Scientist: The target is a TNase-like domain-containing protein from Sauria: MYIILGNSNGLLLVRLAGVELTSDGVIWLKEEMKPSQMIWFQLLGRKESALDCFVIVKKGRFSSICLNEEILRQGLGKTVCIEGLAHESWIYWKLHKRLLQAEMKAVKKRKGIWKEETFIEKLKEHISNYRFIQKLKQFAIWLRNRL

The starting nanobody, numbered sequentially along its chain, is: DVQLVESGGGLVQAGGSLRVSCAASGRTDSIYVMGWFRQAPGKEREFVAAINLNFDITYYADSVKGRFTISRDSAKNTVYLQMNSLKPEDTAVYYCAAIELPGSYSVDDEDDYDYWGQGTQVTVSS

Computed backbone of the complex, before any changes:
């Protein structure tokens, strides 16, 4: 998914490096990016006509938000390889670890796509209780046959 | 790793000026933000000033705004804190700190800083 940005010399295609967006993530990103917002781009790589970047927006007087991390923190995407960086480099490992940490926060807080993981975990607990219900059914059949 | 060394601390009379420096070495190209914090005896460490080295954006705590100026050299390896109109309450150990690589951060949150210097003493006599 691409962010199209214009300047005096043309349009730039920018991707969130290391992030695979969901469809809800695309919607959230369009609403989060506003024309008056100050945006900084840190170029990490290039793929065809698109720039793989960390996208930084000013949040408050002292604060800045990396959209790559925030979209993962909201459960609106998944961490993928950062294109254009060597996997053995310390830069890759540190940036990739930051993205994974943001994703793990979404998992812990059960946000976005991770709500469905919690549902699957509850379903697994339901299946575990199935054995207890089967024992109750066998007991009920036994009782019926004695009567 | 990144190493930070402060210098330029000392004794100065109230109303005077002093400039402290922070020299970075090691992986200095990866430094994204340089900041200054200070800790007075018996008090918690507090934010003073910071500069984003990629975009030259500066930040100041309200207690020092208008009196202190953060700047850097053209090589981006050294950051300066010019302290004017010094007051006895500015007496503290001044620490240099750095945030490595872009990401989410608050420049006034000491927990967001990856590297710290050893500190330099600034004493303002009345």
């Amino acid at each position: 998914m691409y962010i199209i940005l214009g300047n005096s010399n043309g349009l730039l295609l920018v991707r969130l490096a290391g992030v695979e967006l969901t469809s809800d993530g695309v919607i959230w990103l369009k609403e989060e990016m506003k024309p008056s917002q100050m945006i900084w781009f840190q170029l990490l790589g290039r793929k065809e006509s698109a720039l793989d970047c960390f996208v930084i927006v000013k949040k408050g007087r002292f604060s800045s938000i990396c959209l790559n991390e925030e979209i993962l923190r909201q459960g609106l995407g998944k961490t993928v390889c950062i294109e254009g960086l060597a996997h053995e480099s310390w830069i890759y490992w540190k940036l990739h670890k930051r993205l994974l940490q943001a994703e793990m926060k979404a998992v812990k807080k059960r946000k976005g796509i991770w709500k469905e993981e919690t549902f699957i975990e509850k379903l697994k607990e339901h299946i575990s209780n199935y054995r207890f219900i089967q024992k109750l059914k066998q007991f009920a059949i036994w009782l019926r046959n004695r009567l | 790793d990144v190493q930070l060394v402060e210098s330029g601390g000392g004794l100065v009379q109230a109303g005077g000026s002093l400039r402290v420096s922070c020299a970075a070495s090691g992986r200095t190209d990866s430094i994204y933000v340089m900041g200054w914090f200070r800790q007075a005896p018996g008090k918690e460490r507090e934010f003073v000033a910071a500069i984003n080295l990629n975009f030259d954006i500066t930040y100041y705590a309200d207690s020092v705004k208008g009196r202190f100026t953060i700047s850097r050299d053209s090589a981006k390896n050294t950051v300066y804190l010019q302290m004017n109109s010094l007051k006895p309450e500015d007496t503290a150990v001044y620490y240099c700190a750095a945030i490595e690589l872009p990401g989410s951060y608050s420049v006034d949150d000491e927990d967001d800083y990856d590297y710290w210097g050893q500190g330099t003493q600034v004493t303002v006599s009345s």

Colleague: All structures and binding outcomes here are computational predictions, and none has been measured.

Scientist: Would Tyr59Trp/Ser104Gly/Asp108Ser/Tyr115Asp be preferred over the starting design, our first parent?

Colleague: No, the parent is predicted to bind far better. In CDR3, Gly104 keeps a backbone hydrogen bond to target Glu69 but loses serine's bond to the target's Cys66 backbone. Neighbouring Tyr105 also stops packing on target Ser64. The missing hydroxyl may matter, though it is not tested alone.

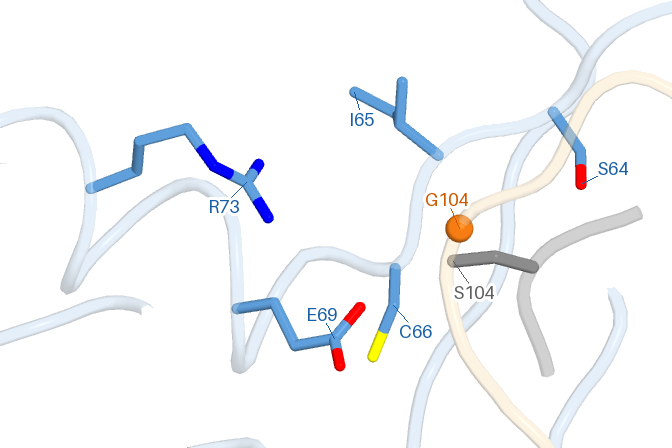
Ser104Gly near target Cys66 and Glu69, with the old side chain gray, the new residue orange and target residues blue. Dashes in these pictures mark polar contacts in a single prediction; some don't hold up in repeat predictions, and the text doesn't count them.

Scientist: Does Ser30Asn/Phe55Leu/Ile57Leu/Tyr59Gln gain or lose affinity?

Colleague: It loses much of its predicted affinity, and no reliable pose emerges. The parent's CDR2 rests Phe55 and Ile57 on target Trp40, and Tyr59 on target Phe62. Reshaping both patches together may be too disruptive.

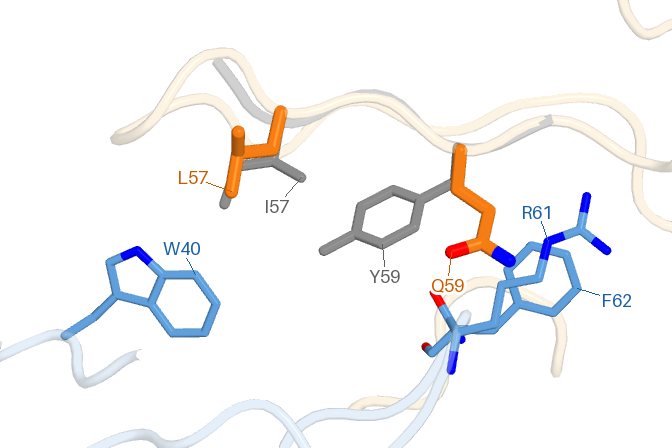
Ile57Leu/Tyr59Gln overlaid on the parent's pose, near target Trp40 and Phe62.

Scientist: Is Asp29Phe/Ser30Trp/Phe55Asn/Val107Ala going to bind worse?

Colleague: No, it is predicted to bind better and becomes the parent. In CDR1, Ser30 touched target Trp90, whereas Trp30 reaches target Ile91, plausibly burying more hydrophobic surface. Phe29 makes no lasting contact. Asn55 still lies against target Trp40, and Ala107 keeps the backbone bond to target Phe62. No single substitution can take the credit.

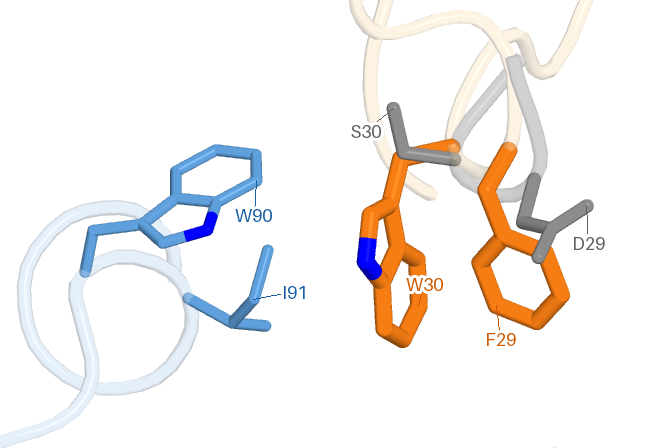
Asp29Phe/Ser30Trp with target Trp90 and Ile91.

Scientist: How does Tyr105Phe compare with this parent?

Colleague: It is predicted to bind more weakly. The ring still packs on target Ser64 and the backbones still pair, but the side-chain hydrogen bond to that serine disappears. Tyrosine's hydroxyl therefore seems useful.

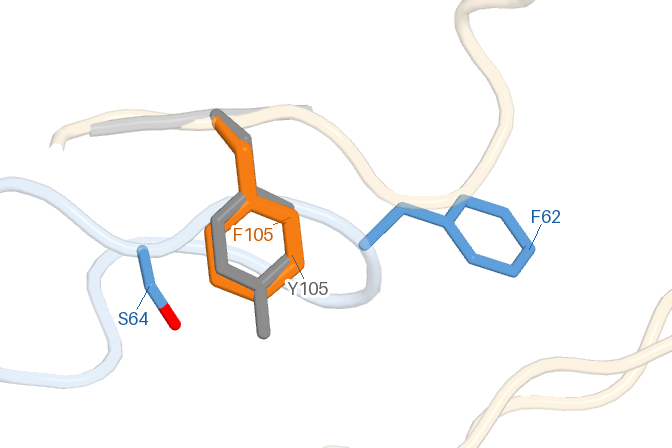
Tyr105Phe beside target Phe62 and Ser64.

Scientist: Would Asn55Arg/Tyr59Glu/Leu101Tyr/Ala107Lys be preferred?

Colleague: No, the prediction strongly favors the parent. The pose shifts, and Tyr101 lies on target Trp40 and Ile56, away from leucine's helical site at target Trp90, Ile91, Lys94 and Leu95. Glu59 forms a salt bridge with target Arg61, but Arg55 sits near target Lys58, probably causing repulsion, and Lys107 loses the backbone bond to target Phe62.

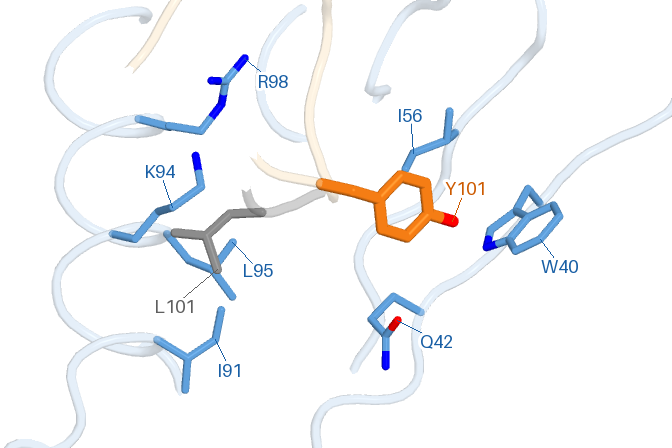
Leu101Tyr with target Trp40, Ile56, Ile91 and Leu95.

Scientist: Does Asn55Ala/Tyr59Arg/Tyr105Trp/Asp114Tyr gain or lose affinity?

Colleague: Predicted affinity falls sharply, with no dependable pose. The parent's Tyr59 and Tyr105 both hydrogen-bond to target Ser64. Arginine might be repelled by nearby target Arg61, and tryptophan might crowd the strand, but both are guesses.

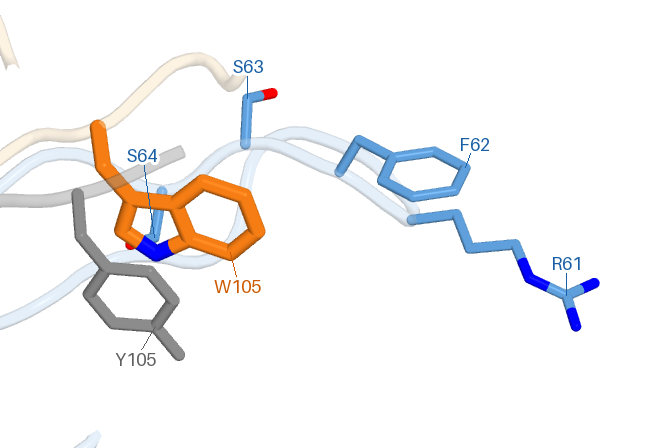
Tyr105Trp near target Phe62, Ser63 and Ser64.

Scientist: Will Pro102Lys/Tyr105Asn/Asp108Tyr/Tyr115Pro bind worse?

Colleague: Yes, far worse in the prediction, which finds no convincing pose. The parent's Pro102 fits against target Gln42 and Phe54 while its backbone bonds to target Arg98. Lysine would loosen the loop and bring positive charge near that arginine, while Asn105 gives up the ring that lay on target Ser64.

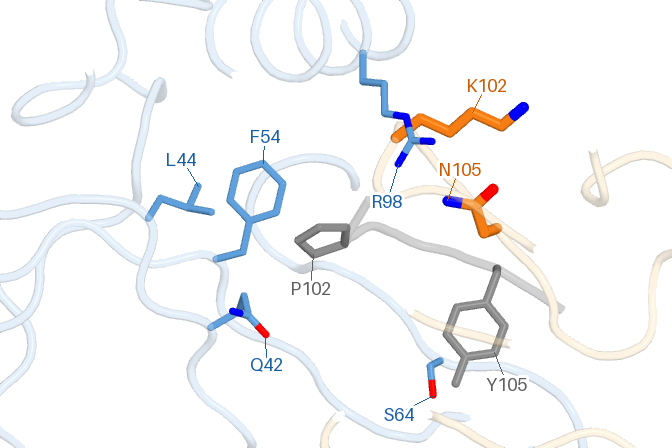
Pro102Lys/Tyr105Asn overlaid on the parent's pose, near target Phe54, Ser64 and Arg98.

Scientist: How does Asn54Arg/Asn55Phe/Ser106Thr/Ala107Val bind?

Colleague: About as well as the parent, by prediction, so the parent stays. Arg54 preserves the hydrogen bond to target Gln42, and Thr106 and Val107 add packing on target Phe62. However, Ile57 leaves target Trp40 and Tyr59 loses its bond to target Ser64. Gains and losses may cancel.

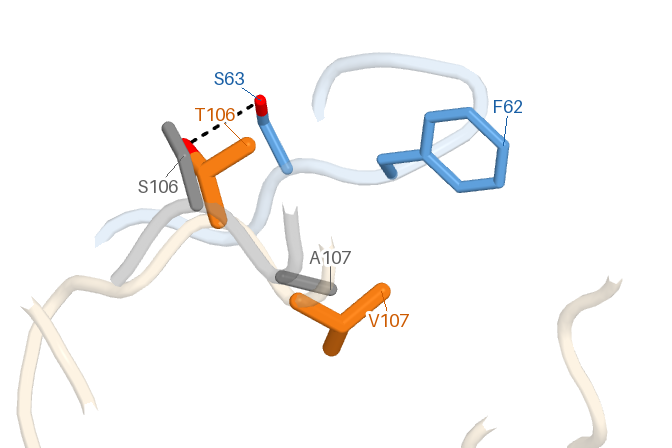
Ser106Thr/Ala107Val beside target Phe62 and Ser63.

Scientist: Would Trp30Ser/Ile57Pro/Leu101Gly/Ser106Asn be preferred?

Colleague: No, the parent is expected to bind far better. Ser30 touches target Trp90 in place of Ile91, and Gly101 merely grazes target Lys94, probably leaving the helix poorly covered. Pro57 stays on target Trp40 but loses target Lys58, while Asn106 keeps the bond to target Ser63.

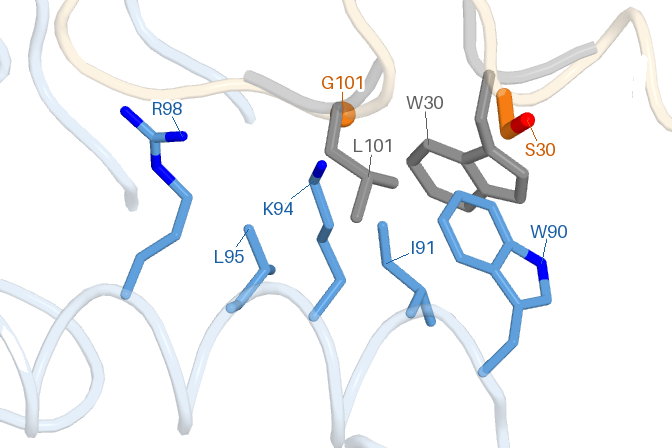
Trp30Ser/Leu101Gly with target Trp90, Ile91, Lys94 and Leu95.

Scientist: Does Arg27Pro/Tyr32Lys/Tyr59Phe/Tyr105His gain or lose affinity?

Colleague: It loses predicted affinity. Pro27 gives up arginine's packing on target Trp90. Phe59 and His105 both lose side-chain bonds to target Ser64, and His105 no longer packs there. Lys32 newly engages target Trp40 and Gln42, but CDR2 loses its contacts with both.

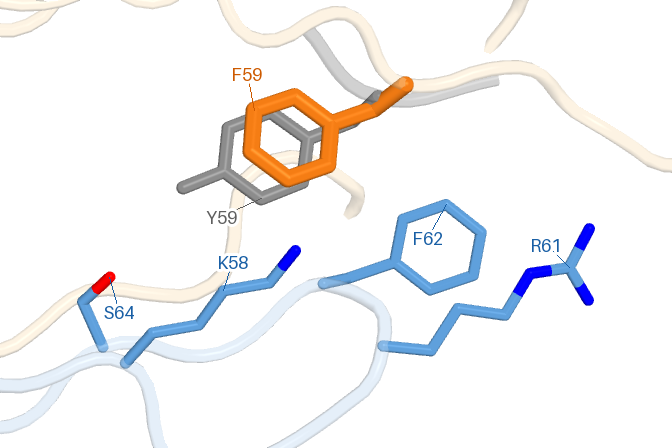
Tyr59Phe near target Arg61, Phe62 and Ser64.

Scientist: Is Asn55Val/Leu101Ser/Gly103Glu/Ser106His going to bind worse?

Colleague: Yes, it is predicted to be far worse, with no trustworthy pose. The parent's Gly103 lies close to target Phe54, Cys66 and Glu69, so glutamate could meet both crowding and like charge. Ser101 also offers the helix much less hydrophobic surface.

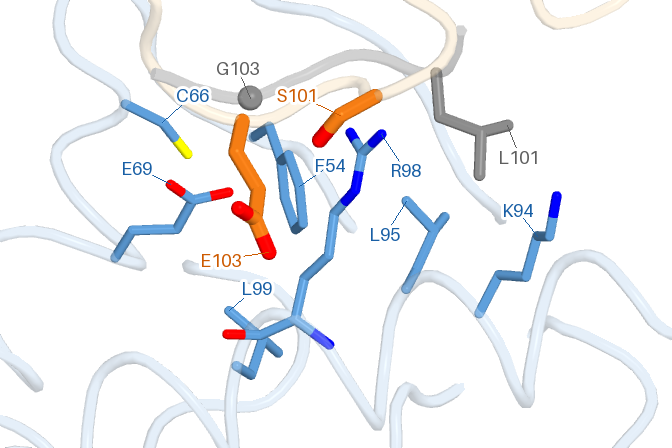
Leu101Ser/Gly103Glu overlaid on the parent's pose, near target Phe54, Glu69 and Leu95.

Scientist: How does Tyr105Gln compare?

Colleague: Predicted binding is weaker. Glutamine keeps the backbone pairing with target Ser64 but loses the packing and side-chain bond, and Tyr59 and Ser106 lose their bonds to that strand. Polarity alone apparently cannot replace tyrosine.

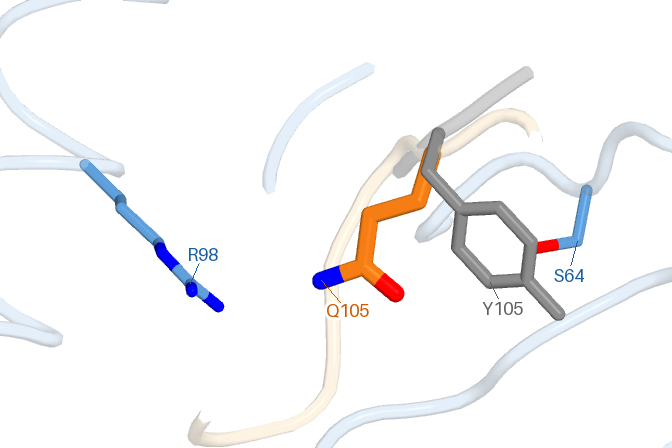
Tyr105Gln with target Ser64 and Arg98.

Scientist: Would Trp30Ser/Leu101Gly/Ser104Thr/Ser106Thr be preferred?

Colleague: No, the parent is predicted to bind better. Thr104 preserves serine's bonds to target Cys66 and Glu69 and adds a backbone bond to target Arg98, while Thr106 adds packing on target Phe62. But Ser30 and Gly101 largely abandon the helix around target Ile91, which probably outweighs those gains.

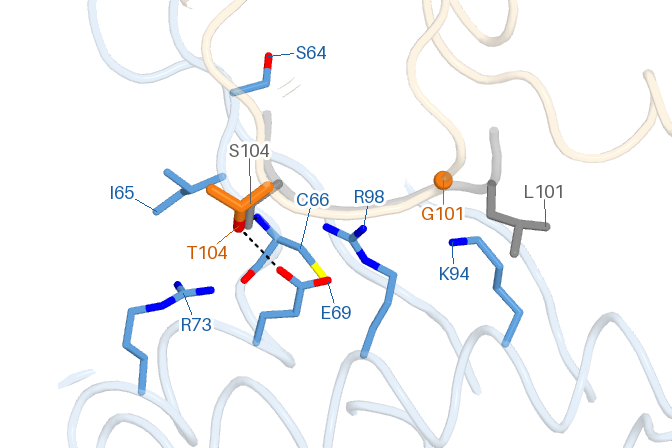
Leu101Gly/Ser104Thr with target Cys66, Glu69, Lys94 and Arg98.

Scientist: Does Ser106Glu gain or lose affinity?

Colleague: It gains predicted affinity and becomes the parent. Glutamate keeps the hydrogen bond to target Ser63 and also packs against it, although Tyr59 loses its bond to target Ser64. The longer side chain probably fits this strand better; no salt bridge appears.

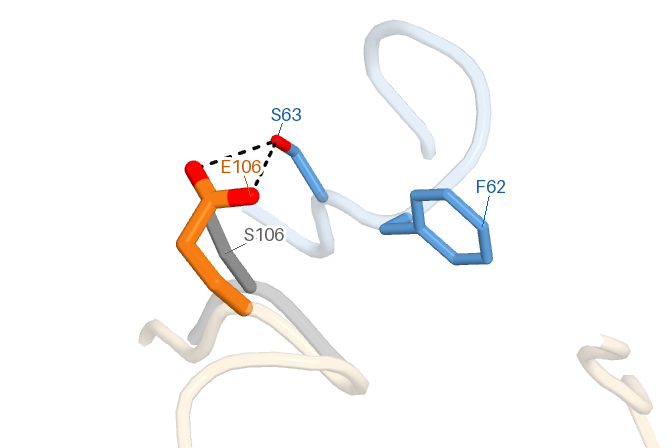
Ser106Glu beside target Phe62 and Ser63.

Scientist: Will Trp30Asp/Asn55His/Asp108Leu/Asp114Glu bind worse?

Colleague: Yes, far worse by prediction, and its placement is uncertain. The parent's Trp30 covers target Trp90 and Ile91, a hydrophobic patch that should suit aspartate poorly. The changes facing target Trp40 and Phe62, at binder positions 55 and 108, could also contribute.

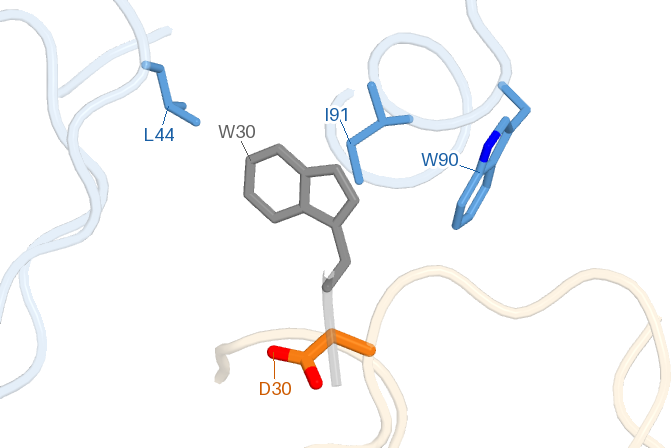
Trp30Asp near target Leu44, Trp90 and Ile91.

Scientist: How does Ile31Leu/Thr58Leu/Leu101Thr/Asp112Thr bind?

Colleague: More tightly in the prediction, so it becomes the parent. Thr101 keeps target Trp90 and Ile91 but gives up leucine's contacts with target Lys94, Leu95 and Arg98. The other substituted residues make no lasting contact. Trp30 now reaches target Leu44 and Ser104 bonds to target Arg98, but the contacts do not clearly explain the gain.

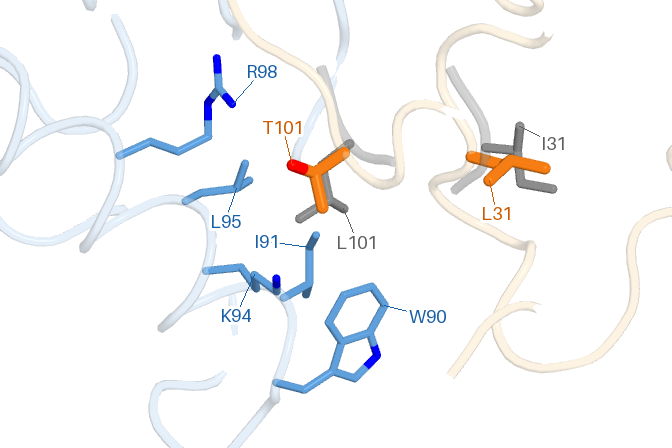
Ile31Leu/Leu101Thr with target Trp90, Ile91, Lys94 and Leu95.

Scientist: Would Tyr32Pro/Pro102Gly/Ser104Gly/Tyr105Asn be preferred?

Colleague: No, the parent is predicted to bind far better, and this candidate finds no reliable pose. It removes the proline resting on target Phe54, the hydroxyl serving target Cys66 and Glu69, and the ring on target Ser64. The added glycines probably also make CDR3 floppier.

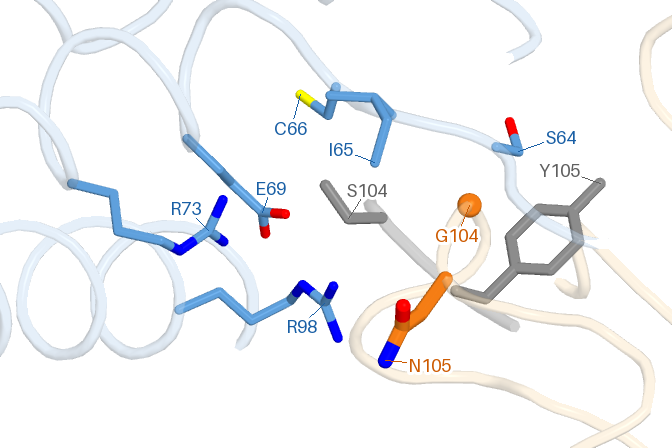
Ser104Gly/Tyr105Asn overlaid on the parent's pose, near target Ser64, Cys66 and Glu69.

Scientist: Which design is best overall?

Colleague: The one carrying Asp29Phe/Ser30Trp/Phe55Asn/Val107Ala, Ser106Glu and Ile31Leu/Thr58Leu/Leu101Thr/Asp112Thr. It is predicted to bind far better than the start, with a confidently modelled interface: DVQLVESGGGLVQAGGSLRVSCAASGRTFWLYVMGWFRQAPGKEREFVAAINLNNDILYYADSVKGRFTISRDSAKNTVYLQMNSLKPEDTAVYYCAAIETPGSYEADDEDTYDYWGQGTQVTVSS

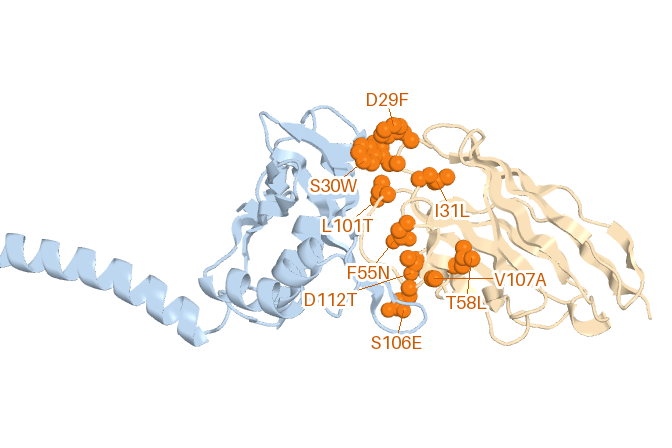
The final complex, with the target pale blue, the binder pale orange and side chains that differ from the start as orange spheres.

Scientist: What does this target want from a binder?

Colleague: The predictions favor a CDR3 that pairs backbones with target Phe62 and Ser64, using binder positions 107 and 105. Single substitutions support tyrosine at 105 and glutamate at 106. Combined changes suggest, less firmly, keeping Pro102, Gly103 and a small hydroxyl side chain at 104 for target Cys66 and Glu69.

They also favor covering target Trp90 and Ile91 with a large aromatic at binder position 30 and leucine or threonine at 101. CDR2 holds target Gln42, Trp40 and Phe62 through Asn54, Asn55, Ile57 and Tyr59, while binder Asp62 and Glu100 form salt bridges with target Arg61 and Lys94. The predictions argue against stripping side chains from the helical patch, adding glycines to CDR3, or placing positive charge near target Lys58.